Biochemist: Which surface does this minibinder cover on the metal-sensitive transcriptional regulator from a Hydrogenedentes bacterium?

The target is: MKEKEKKTKVIERLNRIEGQIRGLRLMIEKERPCFDILKQVSAVRGALRSLGQVILQEHLNECLISFDKDEVKIKEFKDNLVQLFSKICSSE

The starting binder is: SKKKREKLKKKIKNYFFILGQLNIMAQAIKKVFKKVGKKEKAKKAEKLAKQVEETIEDVKKNIKGDEEEKLKQVKKAYKKVKKLIEKLIGLL

Predicted structure:
Amino acid sequence: MKEKEKKTKVIERLNRIEGQIRGLRLMIEKERPCFDILKQVSAVRGALRSLGQVILQEHLNECLISFDKDEVKIKEFKDNLVQLFSKICSSE
Amino acid sequence: SKKKREKLKKKIKNYFFILGQLNIMAQAIKKVFKKVGKKEKAKKAEKLAKQVEETIEDVKKNIKGDEEEKLKQVKKAYKKVKKLIEKLIGLL
Repeated sequence: MKEKEKKTKVIERLNRIEGQIRGLRLMIEKERPCFDILKQVSAVRGALRSLGQVILQEHLNECLISFDKDEVKIKEFKDNLVQLFSKICSSE
Repeated sequence: SKKKREKLKKKIKNYFFILGQLNIMAQAIKKVFKKVGKKEKAKKAEKLAKQVEETIEDVKKNIKGDEEEKLKQVKKAYKKVKKLIEKLIGLL
């Protein structure tokens, strides 16, 4: 899958989430039952979680595509991994 | 209490999410060594990445008990996976 196609898929997922958020706002404006609103909130959280995993996978794949035996690019990859690792672990 | 149990359930779900992200990272590091062709480091990375996968699979398969017991089990898996990722990054 080409890099541009992967970015398009991320944007498509984000557009769907945007629509889910607009739907959530409408549910609140129409005073839908609290349980229905909370179920939709949970669905949006799940969609954002899934989007985050896709973004992580795409970022690491982009690093791999541009990766070669150049020691400078290996160091850049390592530095990016350390920063990402720190961010993931701080969310515990 | 019901409030405490729900808080523990959220923590357990968060640890499983973090474990998923760490597994993605482990697989990416393994692919780097396959691309660079360094046999000894590639074998080490393969072994470490497999241990990450096995640790996550084992906790998913064997997790039991109330929410407090489940939290202890997933936190133990997280600590082990975290150390494995540190070793993988250190190979770079």

Structural biologist: A mostly helical face, with Arg45 and Arg49 at one end and a hydrophobic stretch including Leu56, Phe67, Phe77 and Phe85. The binder's first and third helices lie against it. All structures and binding outcomes here are computed, not measured.

Biochemist: In the binder, would tryptophan in place of Ile24 and isoleucine in place of Lys82 disrupt binding?

Structural biologist: Yes, predicted binding is badly disrupted. Ile24 rests on target Leu56 and Gln57, and Lys82 on target Phe85 and Cys89. Tryptophan may be too bulky, but this candidate cannot be placed reliably. The start remains the running best.

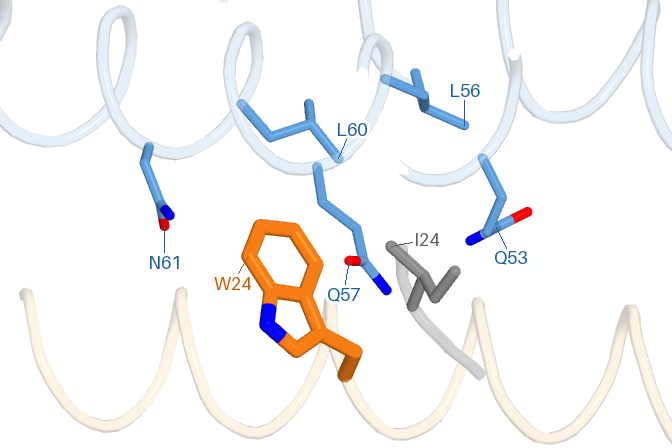
Tryptophan (orange) in place of Ile24 (gray), near target Leu56 and Gln57 (blue). In every panel, a dashed line is a polar contact in that particular model; only those that persist from model to model count as bonds in the text.

Biochemist: With leucine in place of Gln21, does binding go down?

Structural biologist: No, it is predicted to rise. Leucine keeps glutamine's contacts with target Leu56 and Ile88 and adds Gln53. A nonpolar side chain probably suits that greasy patch. This becomes the running best, on which the next swaps build.

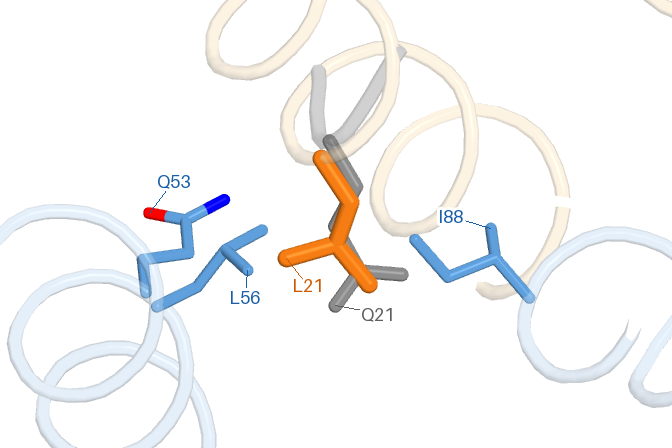
Leucine in place of Gln21, near target Gln53, Leu56 and Ile88.

Biochemist: Is binding better or worse with lysine in place of Phe17, phenylalanine in place of Ile24 and glutamate in place of Lys35?

Structural biologist: Far worse, by prediction, with no trustworthy arrangement to inspect. Beforehand, Phe17 lies against target Arg49 and Gln53, and Lys35 hydrogen-bonds to the target's backbone. An aromatic at binder position 24 is again suspect, though unproven.

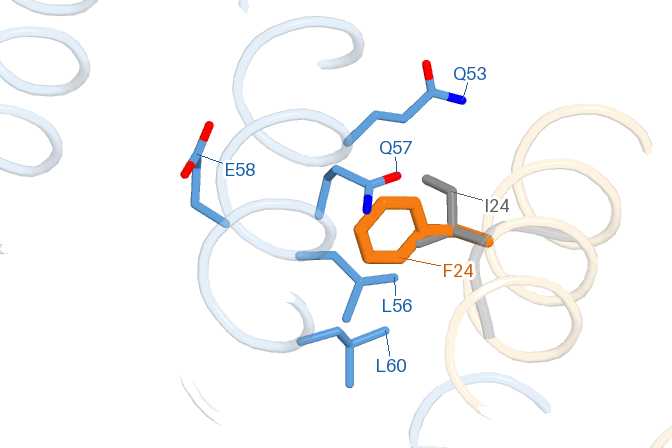
Phenylalanine in place of Ile24, overlaid on the earlier pose near target Gln53, Leu56 and Gln57.

Biochemist: Do alanine in place of Lys13 and tyrosine in place of Phe17 help or hurt?

Structural biologist: They help in the model, and both carry forward. Lys13 only grazes target Arg49, whereas alanine's backbone hydrogen-bonds to it. Tyrosine keeps phenylalanine's contacts. Removing a positive charge beside arginine may be the benefit.

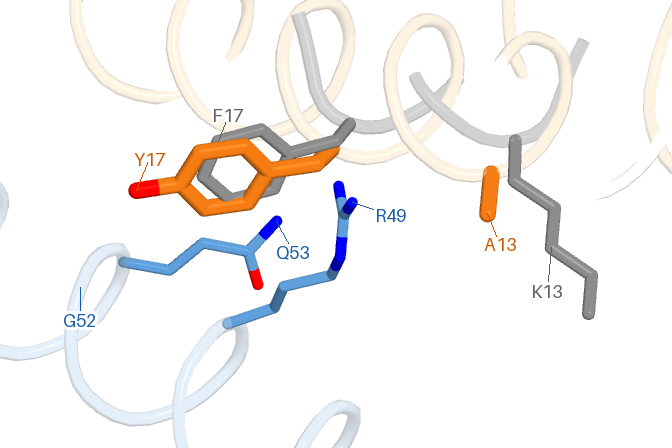
Alanine in place of Lys13 and tyrosine in place of Phe17, near target Arg49 and Gln53.

Biochemist: Would I regret ordering lysine in place of Ala13 and asparagine in place of Lys38?

Structural biologist: Probably; predicted binding worsens. The backbone bond to target Arg49 disappears. Binder position 38, in a loop, makes no lasting contact either way, so the returning lysine is the likelier cause.

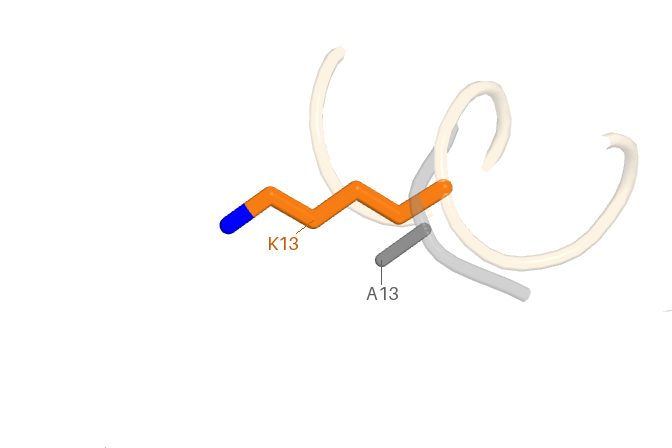
Lysine in place of Ala13, with no target residue close enough to draw.

Biochemist: Should glutamate in place of both Lys10 and Lys61 be avoided?

Structural biologist: No, the pair boosts predicted binding and joins the running best. Lys10 hardly reaches target Arg45 and Arg49, while Glu10 forms salt bridges with both. That probably explains the gain, since binder position 61, on the second helix, stays out of the interface.

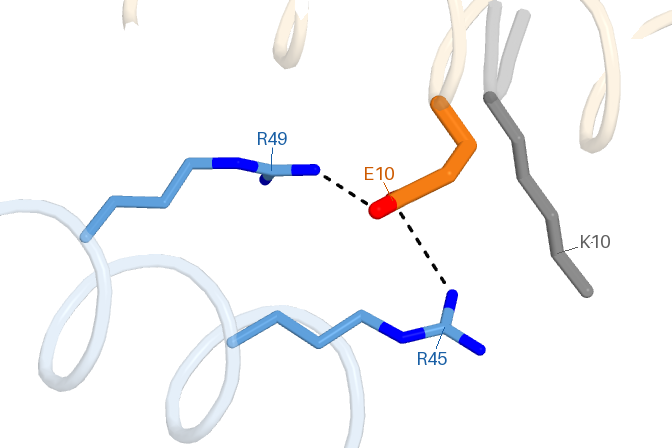
Glutamate in place of Lys10, near target Arg45 and Arg49.

Biochemist: Would leucine in place of Ile18 and alanine in place of Leu92 disrupt binding?

Structural biologist: Yes, modelled binding weakens. Leu18 still meets target Glu92, but alanine at the binder's tail keeps target Lys78 and loses Phe77. Binder Asn14 also loses a hydrogen bond, so the cost may be spread out.

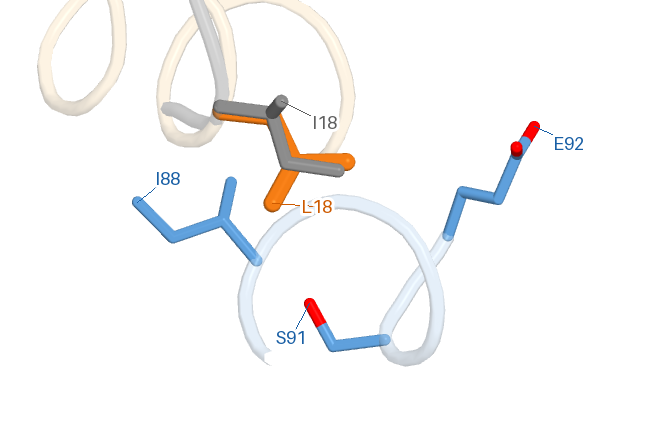
Leucine in place of Ile18, near target Ile88, Ser91 and Glu92.

Biochemist: Does binding go down with glutamine in place of Asn14?

Structural biologist: No, the prediction stays level. A hydrogen bond to the backbone of target Ser91 gives way to one with Arg49, apparently an even trade. Asparagine stays.

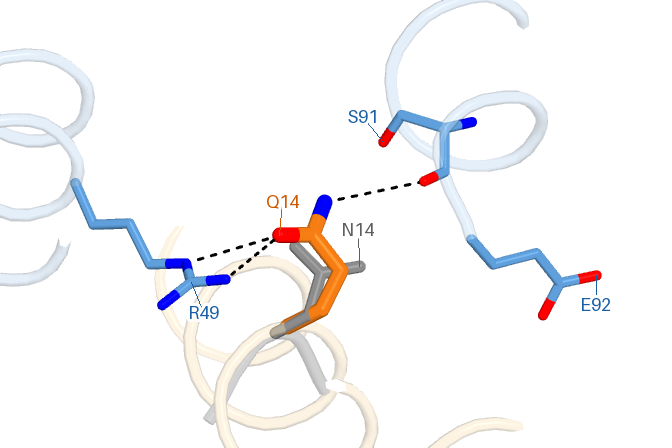
Glutamine in place of Asn14, near target Arg49 and Ser91.

Biochemist: Better or worse with arginine in place of Glu10 and valine in place of Glu86?

Structural biologist: Worse, the model suggests. Valine still touches target Phe85, but arginine forfeits the salt bridges and merely brushes target Arg45. The charge reversal is probably responsible.

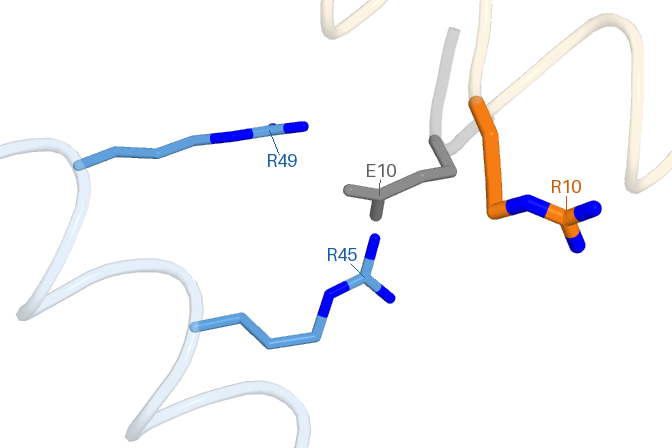
Arginine in place of Glu10, near target Arg45 and Arg49.

Biochemist: Do asparagine in place of Tyr17, isoleucine in place of Met25 and leucine in place of Ile89 help or hurt?

Structural biologist: They hurt predicted binding greatly, and the binder shifts. Asparagine loses the ring's packing against target Arg49 and Gln53. Ile25 trades target Leu81 and Phe85 for Leu60 and Ile88, and Leu89 loses target Lys78. No swap can be singled out.

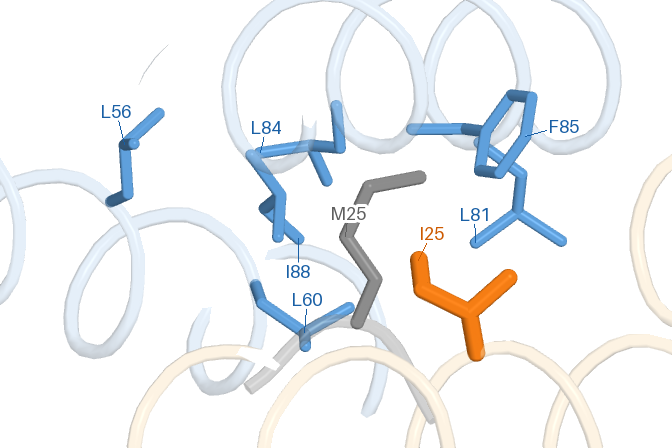
Isoleucine in place of Met25, near target Leu60, Leu81, Phe85 and Ile88.

Biochemist: Would I regret leucine in place of Met25, phenylalanine in place of Val32 and isoleucine in place of Val36?

Structural biologist: No, computed binding improves, and all three carry forward. Phe32 keeps valine's contacts with target Phe67 and Phe77 and adds Ile74 and Lys78. Ile36 settles against target Phe67, which valine only skims, while Leu25 keeps methionine's partners. Fuller hydrophobic packing plausibly helps.

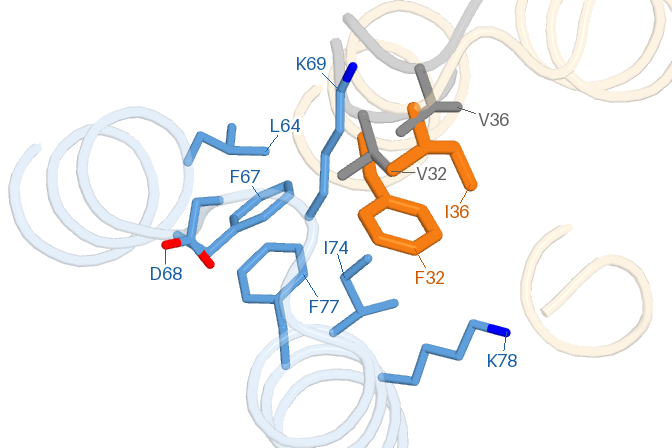
Phenylalanine in place of Val32 and isoleucine in place of Val36, near target Phe67, Ile74 and Phe77.

Biochemist: Should leucine in place of Phe32 and valine in place of Ala49 be avoided?

Structural biologist: Not necessarily; they are predicted to be neutral, and neither is kept. Leucine loses target Ile74, but binder Ile36 picks it up, perhaps compensating. Binder position 49 has no stable target contact.

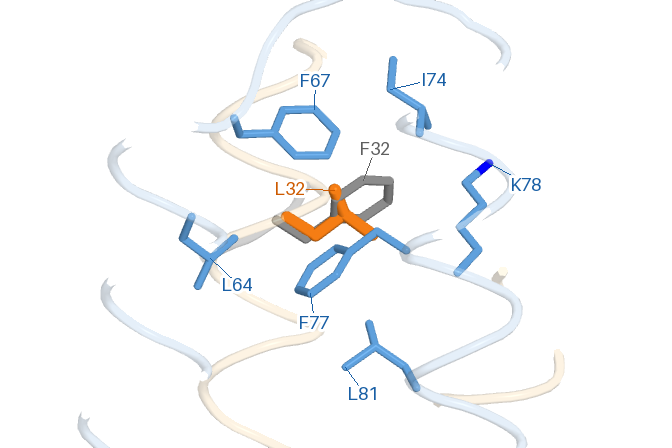
Leucine in place of Phe32, near target Phe67, Ile74 and Phe77.

Biochemist: Would glutamate in place of Tyr17, with leucine in place of Phe32, disrupt binding?

Structural biologist: Yes, predicted binding falls. Leucine behaves as in the previous candidate, which points to glutamate. It forms a salt bridge with target Arg49 but loses the ring's packing against Gln53, which seems to matter more.

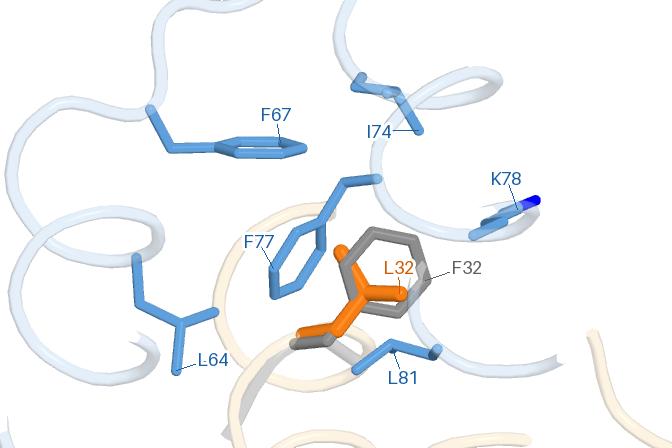
Leucine in place of Phe32, near target Phe67, Phe77 and Lys78.

Biochemist: On the present running best, does glutamine in place of Asn14 lower binding?

Structural biologist: No, it stays level in the model, so asparagine remains. Asn14 now makes only glancing contacts, while glutamine hydrogen-bonds to target Arg49 and the Ser91 backbone. The contacts don't explain why that brings no gain.

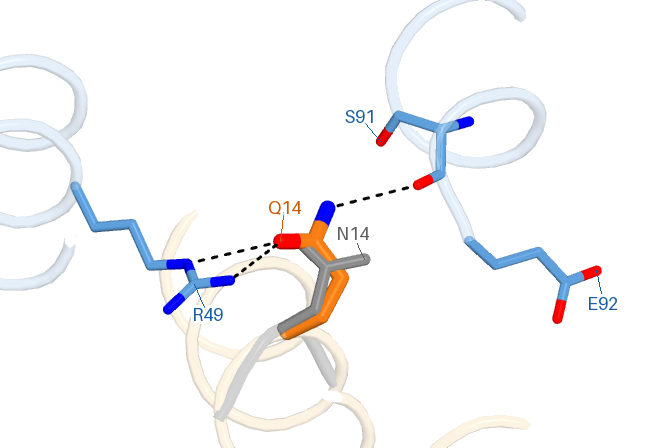
Glutamine in place of Asn14, near target Arg49, Ser91 and Glu92.

Biochemist: Better or worse with glutamate in place of Asn14 and tyrosine in place of Phe32?

Structural biologist: Far worse, as computed. Glu14 scarcely meets target Arg49, Tyr32 loses target Phe67, and binder Glu10 loses its salt bridges. The hydroxyl may suit the hydrophobic patch poorly, or the extra acid may unsettle the charge pairing.

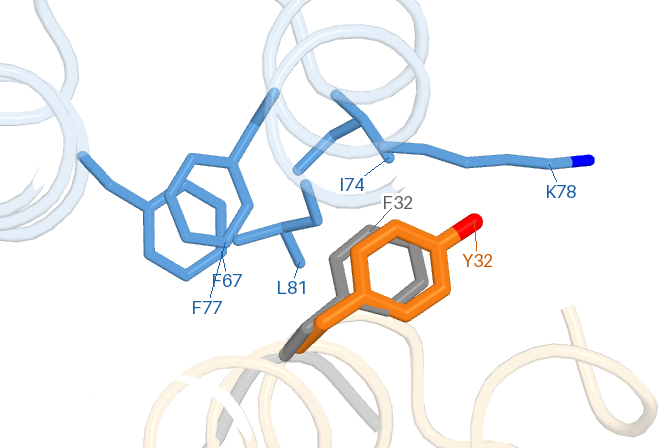
Tyrosine in place of Phe32, with the old binder overlaid on the new pose, near target Phe67 and Phe77.

Biochemist: Does glutamine in place of both Lys2 and Glu86 help or hurt?

Structural biologist: Neither, by prediction, so the running best stands. Gln2 still just grazes target Phe35, and Gln86 still leans on target Phe85, a contact that seems not to need a charge.

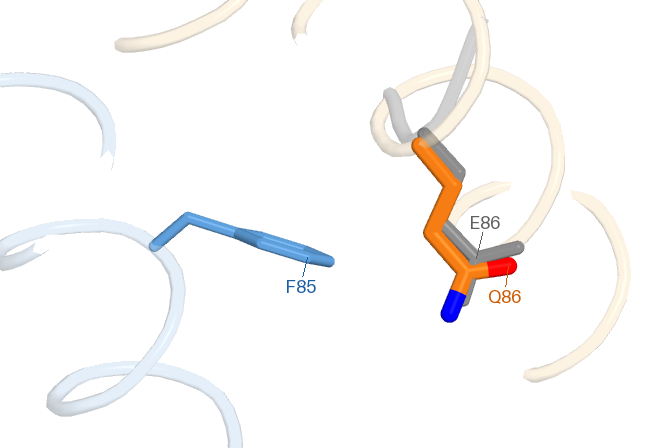
Glutamine in place of Glu86, near target Phe85.

Biochemist: Would I regret lysine in place of Glu10 and valine in place of Leu92?

Structural biologist: Probably; expected binding drops. Lysine replaces the salt bridges with a like charge beside target Arg45. Valine touches target Lys78 but loses the backbone bond to it and the contact with Leu81. Both swaps could contribute.

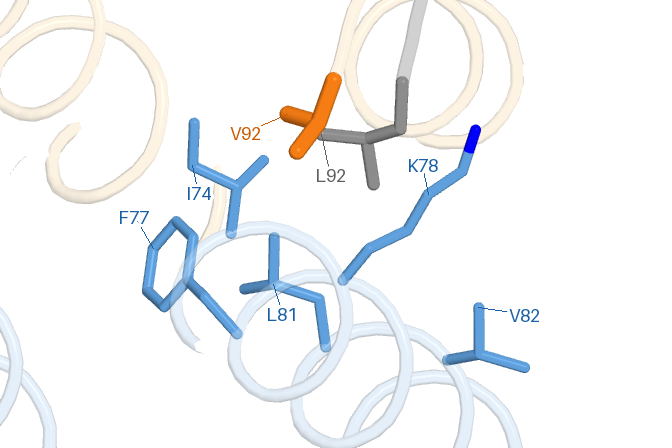
Valine in place of Leu92, near target Lys78 and Leu81.

Biochemist: Which candidate is best overall?

Structural biologist: The one carrying Glu10, Ala13, Tyr17, Leu21, Leu25, Phe32, Ile36 and Glu61. It is predicted to bind far better than the start, with a confidently modelled interface.

Its sequence is: SKKKREKLKEKIANYFYILGLLNILAQAIKKFFKKIGKKEKAKKAEKLAKQVEETIEDVKENIKGDEEEKLKQVKKAYKKVKKLIEKLIGLL

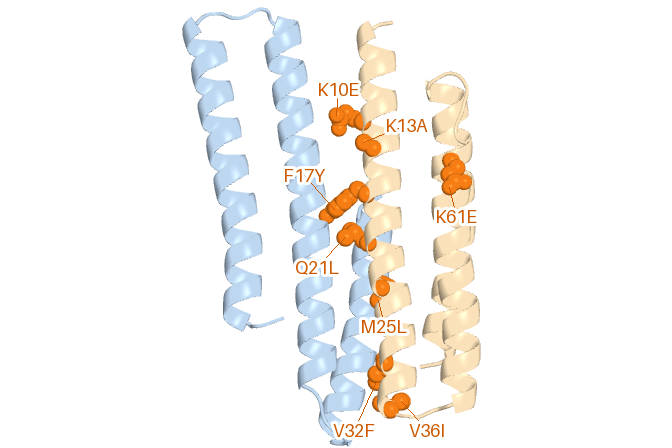
The final complex, with the target pale blue, the binder pale orange and changed side chains as orange spheres.

Biochemist: So what does this target want from a binder?

Structural biologist: The predictions favor a first helix that meets target Arg45 and Arg49 with an acid at position 10, a small uncharged residue at 13 and an aromatic at 17. Further along, they favor hydrophobic side chains: leucine at 21 and 25, isoleucine at 24 and 36, and phenylalanine or leucine at 32. The third helix covers target Phe85, with binder Leu92 packing just beyond it. Only Leu21's benefit is isolated; the rest is inferred from combined swaps.

They argue against positive charges at binder positions 10 and 13 and against losing the ring at 17. More tentatively, they disfavor aromatics at 24, a smaller residue at 92, and glutamate at 14 combined with tyrosine at 32.